Engineer: The target is a bacterial MerR family transcriptional regulator, or possibly one domain of it: MAVIRKKLFYKIGDVCKLCSIQPHVLRYWETEFTLLSPAKNRAGQRIYREKDLQLVQAIKQLLYQEGYTISGANKKLLDDGKSDLPLFKQSFKADQGPALSEIQKELEEILKILD

The starting binder is a nanobody: QVQLVESGGGLVQAGGSLRLSCAVSGRIYLLGMIGWFRQAPGKEREFVAGIFWVTGTTYVADSAKGRFTISRDNAKNSVYLQMDSLKPEDTALYYCAAESPFNVNPTLSESSFNYWGQGTQVTVSS

The predicted pose of the binder on its target:
């Protein structure tokens, strides 16, 4: 029997408090880090998920503890992300609009679950 | 690469306590939930408890609520499962597990978890 967990959403103020980061730095990292792309609600406010908070901490570690440049850290994170599901990501390139992209993401997630 | 190493299992009498440890190495900053599953003889693996590294948000299965506590130690890159008031039915092989950060709609089933330790045996005698 699967246990369903509730999705948690965070606003920028919450992220900045939890991750000890200034809002202007976080907004700048969003322009520089490909994987850090929070959704926006209809009012244009950024909505972060648990994975986004973990990614912010990963960026802090790469930049402040491991001495990466911003471009180097972005490349490192992209390379690490590709190693999780490289075959499926290569096989499910979408040339369609956002609705088809969402379907592809759901299929990739289902395949991870079946692994 | 992520590696998960469990320790702290053993034999304990009913009503006793054990603390399991999971040392996490590698790309800890790219993990989602980190937690514990268990597999009793003749049963499937079941979720016991999990924690998000950054927020400290915890999830505990109904069978463990009030008895088991999950926590983290950032300095040691470790996750702990404190198990109190142990019962013979808690006897199982306990696994540390971690989910991929790329899960879009994760569940608390074993299929949502991509990284696994080798397990540590917990045996509760009556």
């Amino acid at each position: 029997m699967a246990v369903i967990r509730k999705k948690l959403f965070y606003k920028i103020g919450d992220v900045c408090k939890l991750c000890s980061i200034q809002p202007h730095v976080l907004r700048y990292w969003e322009t520089e880090f490909t994987l850090l792309s929070p959704a926006k609600n209809r009012a244009g406010q950024r909505i972060y998920r648990e994975k986004d908070l973990q990614l912010v901490q990963a960026i802090k570690q790469l930049l402040y503890q491991e001495g990466y440049t911003i471009s180097g850290a972005n490349k490192k994170l992209l390379d690490d992300g590709k190693s999780d599901l490289p075959l499926f990501k290569q096989s499910f390139k979408a040339d369609q609009g956002p609705a088809l992209s969402e379907i592809q993401k759901e299929l990739e997630e289902i395949l991870k679950i079946l692994d | 690469q992520v590696q998960l190493v469990e320790s702290g299992g053993g034999l304990v009498q009913a009503g006793g306590s054990l603390r399991l440890s999971c040392a996490v190495s590698g790309r800890i900053y790219l993990l989602g939930m980190i937690g514990w599953f268990r597999q009793a003889p003749g049963k499937e693996r079941e979720f016991v408890a999990g924690i998000f590294w950054v927020t400290g948000t915890t999830y505990v299965a109904d069978s463990a609520k009030g008895r088991f506590t999950i926590s983290r130690d950032n300095a040691k890159n470790s996750v702990y499962l404190q198990m109190d008031s142990l019962k013979p039915e808690d006897t199982a092989l306990y696994y540390c597990a971690a989910e991929s950060p790329f899960n879009v709609n994760p569940t608390l089933s074993e299929s949502s978890f991509n990284y696994w330790g080798q397990g540590t045996q917990v045996t509760v005698s009556s």

How does it sit, numbering each chain sequentially?

Analyst: The structures and every shift in binding are computed, and no measurement confirms them. In CDR1, Tyr29 lies against target Ala58 and Leu77. In CDR2, Val54 rests on the target helix bearing Leu53, Gln54 and Gln57, while Thr55 hydrogen-bonds to target Glu50. In CDR3, Phe102 meets target Leu35 and Gly81, and Glu99, Pro106 and Leu108 gather around target Arg5.

Engineer: What happens with leucine in place of Tyr29 and phenylalanine in place of Leu31?

Analyst: The pair is predicted to be damaging. Tyr29 normally covers target Ala58 and Leu77, and Leu31's backbone bonds to target Gln54. The mutant has no reliable pose, so the cause is unclear.

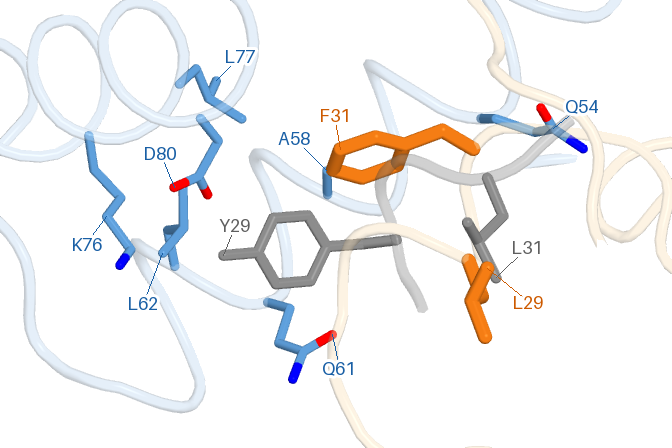
Leucine at 29 and phenylalanine at 31, overlaid on the earlier pose near target Gln54, Ala58 and Leu77, with old side chains gray, new ones orange and target residues blue. The close-ups each come from a single predicted structure, whose polar contacts are dashed; the text follows the consensus of the predictions, so the two can differ.

Engineer: And methionine in place of Ser100, with threonine in place of Leu108?

Analyst: That is expected to reduce affinity. Ser100 has no steady partner, whereas Leu108 lies against target Val3 and Arg5. Losing that nonpolar cover may matter, but the mutant's placement is uncertain and either mutation could be responsible.

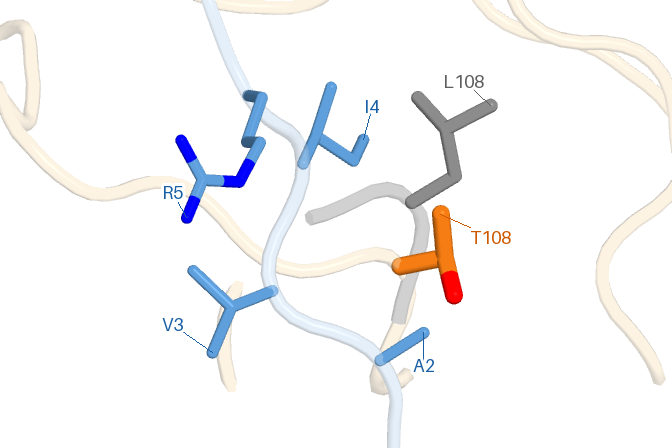
Threonine in place of Leu108, near target Val3 and Arg5.

Engineer: What about glutamate in place of Pro106?

Analyst: It is predicted to strengthen binding and becomes the running best. Proline only leans on target Arg5, while glutamate forms a backbone-to-backbone hydrogen bond with it and a salt bridge with target Arg49. The added backbone NH and negative charge plausibly suit this basic region. The pose also shifts, bringing binder Pro101 against target Gln54.

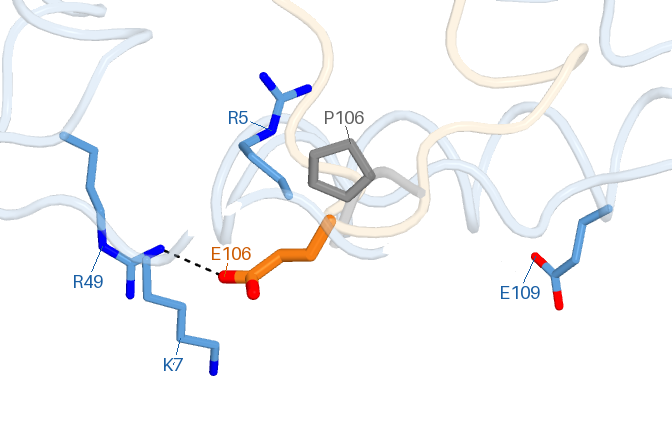
Glutamate in place of Pro106, with target Arg5, Lys7 and Arg49.

Engineer: How does proline in place of Leu108 fare?

Analyst: The mutation is predicted to weaken binding. In the running best, Leu108 pairs its backbone with target Val3 and touches Val3 and Arg5. Proline lacks a backbone NH and may disrupt that pairing, though no dependable pose emerges to show it.

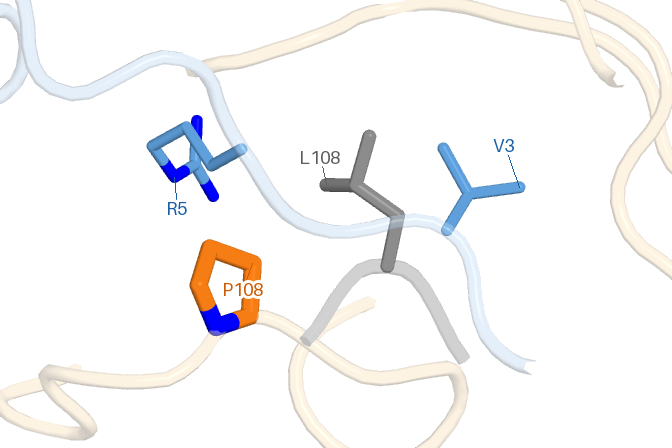
Proline in place of Leu108, overlaid on the earlier pose beside target Val3 and Arg5.

Engineer: And leucine in place of Pro101?

Analyst: This is predicted to be advantageous and is carried forward. Proline reaches only target Gln54, whereas leucine spans target Lys51, Gln54 and Leu55, probably burying more of that helix face. Binder Arg27 also gains a salt bridge with target Glu66.

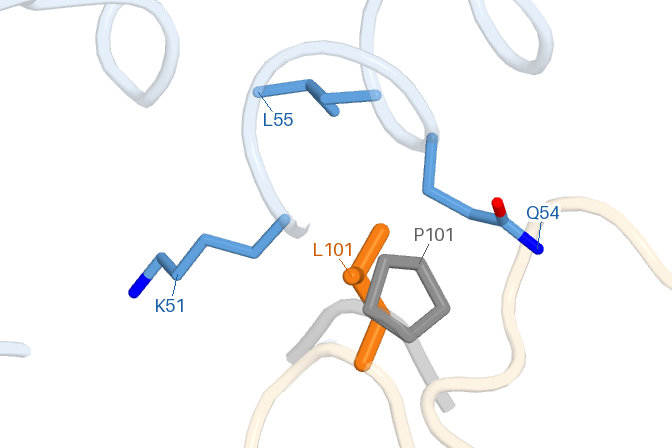
Leucine in place of Pro101, with target Lys51, Gln54 and Leu55.

Engineer: What of valine in place of Ile34 and threonine in place of Val104?

Analyst: They are predicted to be tolerated, leaving the running best unchanged. Position 34 has no steady contact either way, and 104 trades target Arg5 for a glancing touch on target Lys51. CDR1 contacts rearrange without evident benefit.

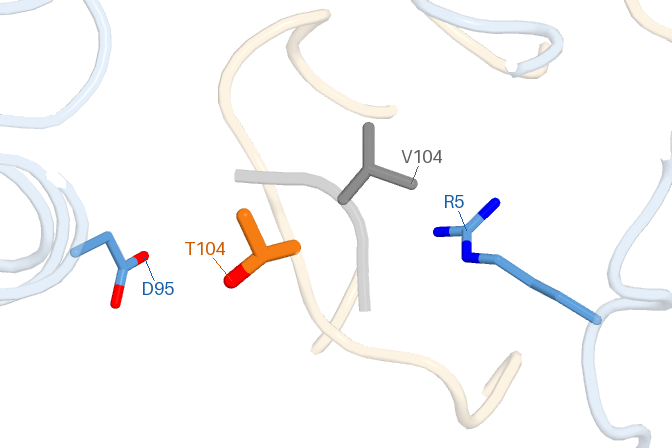
Threonine in place of Val104, with target Arg5 and Asp95.

Engineer: Suppose we have lysine in place of Tyr29 and serine in place of Val54?

Analyst: Affinity is expected to be greatly reduced. Tyr29 and Val54 together cover the target helix from Leu53 to Ala58. A charged chain and a small polar one may cover it poorly, but the mutant has no trustworthy pose and their effects cannot be separated.

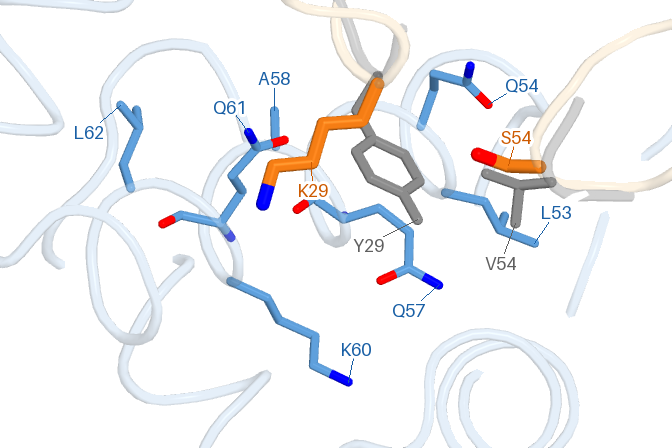
Lysine at 29 and serine at 54, overlaid on the earlier pose near target Leu53, Gln54, Gln57 and Ala58.

Engineer: What about leucine in place of Phe102 and valine in place of Asn114?

Analyst: The mutant is predicted to weaken binding. Leucine keeps target Leu35 and Gly81 but loses the ring's contacts with target Asp80 and Asp84, while position 114 stays peripheral. An underfilled site at 102 is a plausible explanation, though not an isolated one.

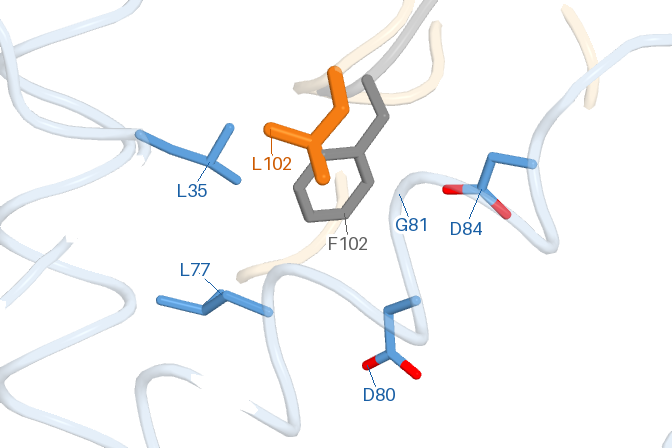
Leucine in place of Phe102, with target Leu35, Asp80, Gly81 and Asp84.

Engineer: And leucine in place of Met33?

Analyst: It is expected to enhance affinity and joins the running best. Both side chains merely graze target Arg5, so direct contact does not explain it. The effect may be indirect, since binder Leu30 now meets target Ala58 and binder Thr55 settles against target Glu50.

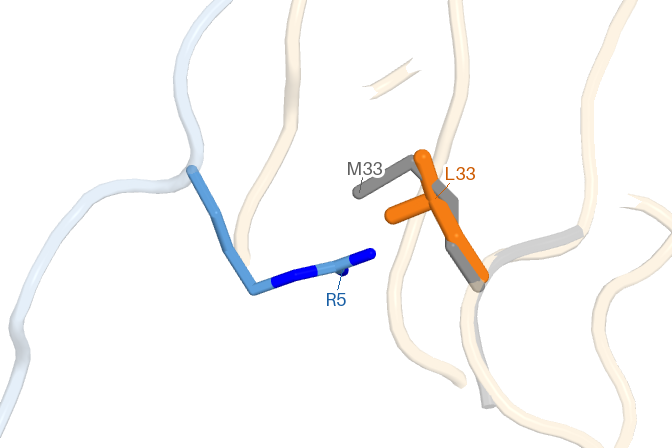
Leucine in place of Met33, near target Arg5.

Engineer: What does leucine in place of Ser100 do?

Analyst: It is predicted to be damaging. Serine by now hydrogen-bonds to target Asp84. Leucine touches target Asp84 and Leu85 but cannot replace that bond, which suggests the carboxylate prefers a polar partner. Binder Arg27 also loses its salt bridge.

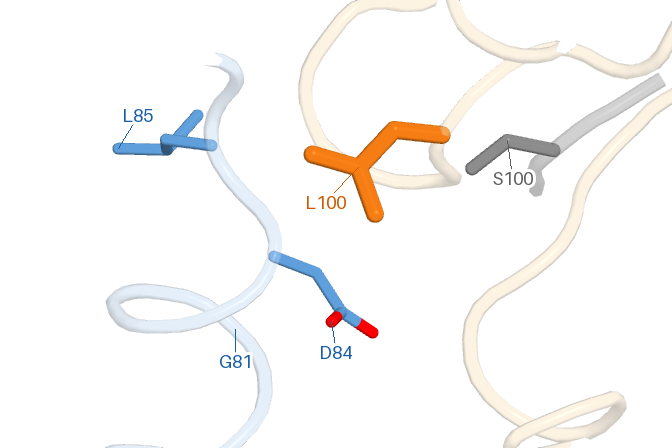
Leucine in place of Ser100, with target Asp84 and Leu85.

Engineer: How about methionine in place of Thr57?

Analyst: That is expected to reduce affinity. Methionine keeps contact with target Leu8 and Glu50 and reaches target Lys6, but gives up threonine's hydrogen bond to Glu50. The extra reach apparently does not repay the lost hydroxyl.

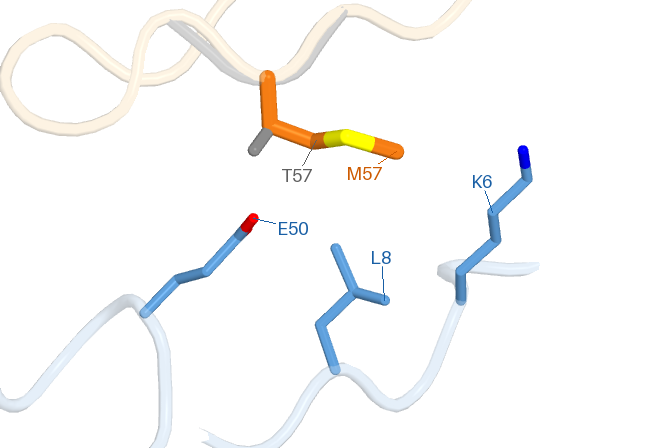
Methionine in place of Thr57, with the old binder overlaid on the new pose, beside target Lys6, Leu8 and Glu50.

Engineer: And serine in place of Thr55, with serine in place of Thr107?

Analyst: Together they are predicted to strengthen binding, and both are kept. Ser55 retains the hydrogen bond to target Glu50 while shedding threonine's packing against target Tyr10, Glu50 and Leu53. Position 107 goes from resting on target Ile4 to brushing that segment. These thinner contacts do not explain the gain.

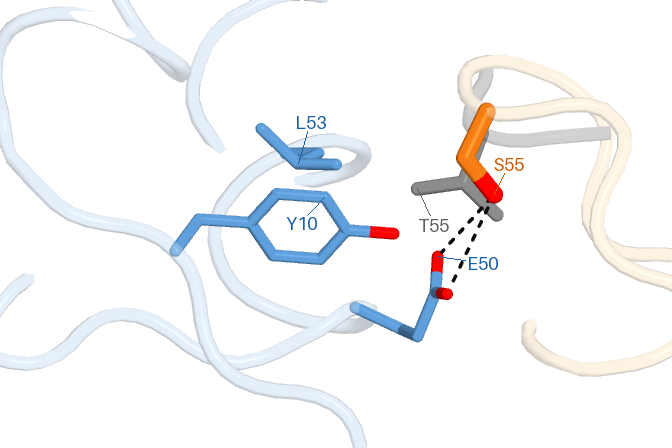
Serine in place of Thr55, with target Tyr10, Glu50 and Leu53.

Engineer: What about lysine in place of Tyr59 and tyrosine in place of Phe102?

Analyst: The pair is predicted to be neutral and is not adopted. Lys59 keeps the hydrogen bond to target Lys6's backbone but loses contact with target Arg5. Tyr102 preserves the ring's contacts and adds a bond to target Leu77's backbone.

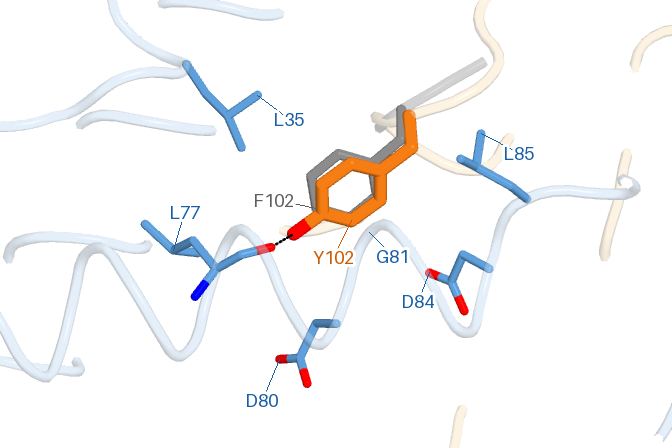
Tyrosine in place of Phe102, with target Leu35, Leu77, Asp80 and Asp84.

Engineer: And phenylalanine in place of Tyr59?

Analyst: It is predicted to be tolerated, so the running best stands. The ring lies against target Arg5 and Lys6 without tyrosine's hydrogen bond, suggesting that bond is dispensable.

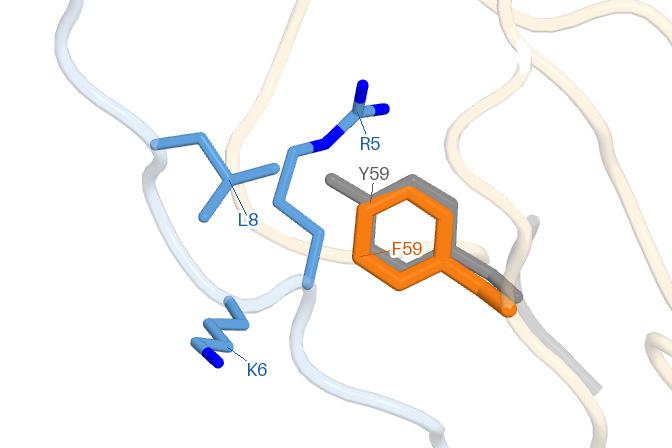
Phenylalanine in place of Tyr59, with target Arg5 and Lys6.

Engineer: What follows from leucine in place of Phe52 and tryptophan in place of Phe102?

Analyst: Binding is predicted to weaken. Position 52 still meets target Glu50, while tryptophan keeps target Asp80, Gly81 and Asp84 but loses Leu35. The larger ring may fit poorly, although Leu52 could also contribute.

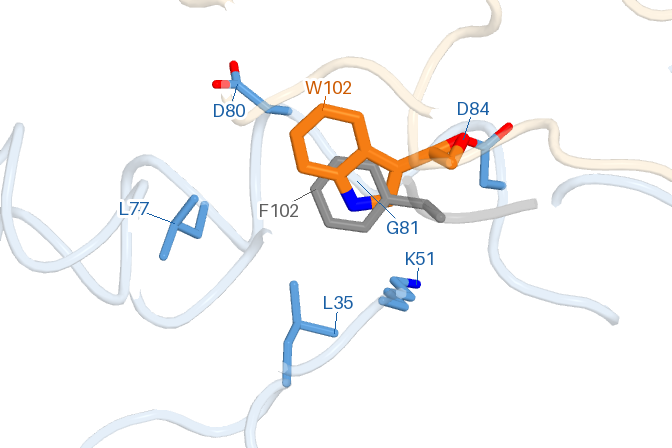
Tryptophan in place of Phe102, with target Leu35, Asp80, Gly81 and Asp84.

Engineer: And tyrosine in place of Phe102 by itself?

Analyst: Affinity is expected to stay about the same, and phenylalanine remains. The ring contacts persist and the bond to target Leu77's backbone reappears, perhaps only offsetting the cost of taking a hydroxyl out of water.

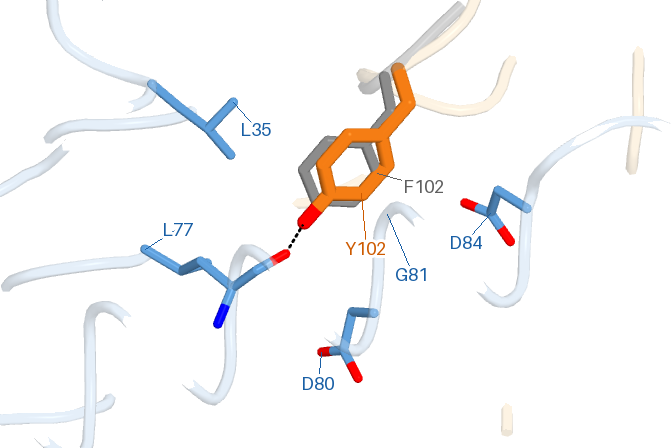
Tyrosine alone in place of Phe102, with target Leu35, Leu77 and Asp84.

Engineer: What about glutamine in place of Glu99 and threonine in place of Glu110?

Analyst: This mutant is predicted to be advantageous and becomes the running best. Position 99 loses its salt bridge with target Arg5, which binder Phe52 now contacts, and 110 has no steady partner before or after. Removing negative charge may help near the target's acidic residues, but the contacts do not establish why.

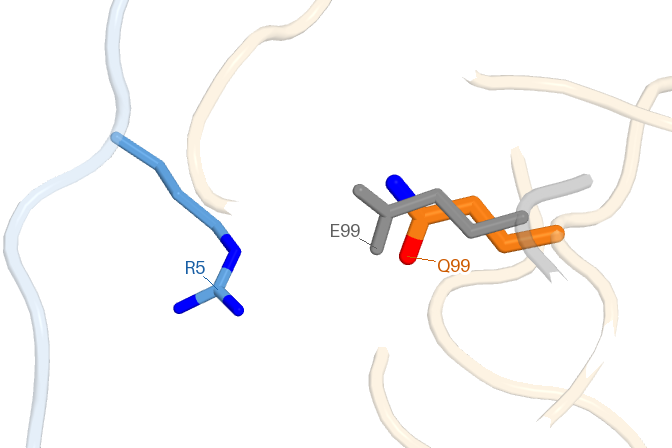
Glutamine in place of Glu99, near target Arg5.

Engineer: And arginine in place of Tyr29, with isoleucine in place of Leu30?

Analyst: They are expected to reduce affinity. Arg29 keeps target Ala58, leaves Gln57 and forms salt bridges with target Glu66 and Asp80, but approaches the like-charged target Lys76. Ile30 rests on target Asp80, which leucine only skims. Binder Arg27 switches from Glu66 to Asp80, and binder Glu106 loses its backbone bond with target Arg5. Those disruptions may outweigh the new bridges.

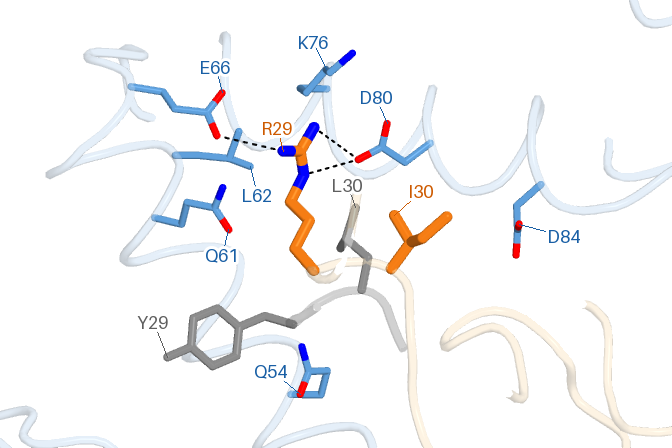
Arginine at 29 and isoleucine at 30, with target Glu66, Lys76 and Asp80.

Engineer: Which design comes out best overall?

Analyst: The one carrying Leu33, Ser55, Gln99, Leu101, Glu106, Ser107 and Thr110. It is predicted to bind far more strongly than the start, with a confidently modelled interface: QVQLVESGGGLVQAGGSLRLSCAVSGRIYLLGLIGWFRQAPGKEREFVAGIFWVSGTTYVADSAKGRFTISRDNAKNSVYLQMDSLKPEDTALYYCAAQSLFNVNESLSTSSFNYWGQGTQVTVSS

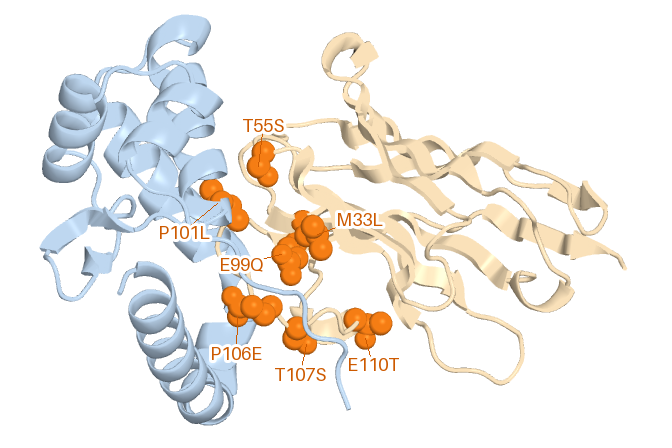
The final complex, with the target pale blue, the binder pale orange and side chains that differ from the start as orange spheres.

Engineer: So what does this target want from a binder?

Analyst: The predictions favor backbone pairing with target Val3 and Arg5, through binder Leu108 and Glu106. Glu106's bridge to target Arg49 does not persist, so its backbone may matter more. They favor nonpolar cover of the target helix from Lys51 to Ala58, through Leu101, Val54 and Tyr29, and a phenylalanine or tyrosine ring at 102, between target Leu35 and Asp84. Small hydroxyl side chains suit binder positions 55 and 57, facing target Glu50, and 100, facing target Asp84. Leucine is preferred at 33, while 59 is more forgiving.

They disfavor proline at 101, 106 or 108, and larger nonpolar replacements for the hydroxyls at 57 and 100. Replacing Tyr29 or Val54, or putting leucine or tryptophan at 102, also looks unfavorable, though that evidence comes only from paired mutations.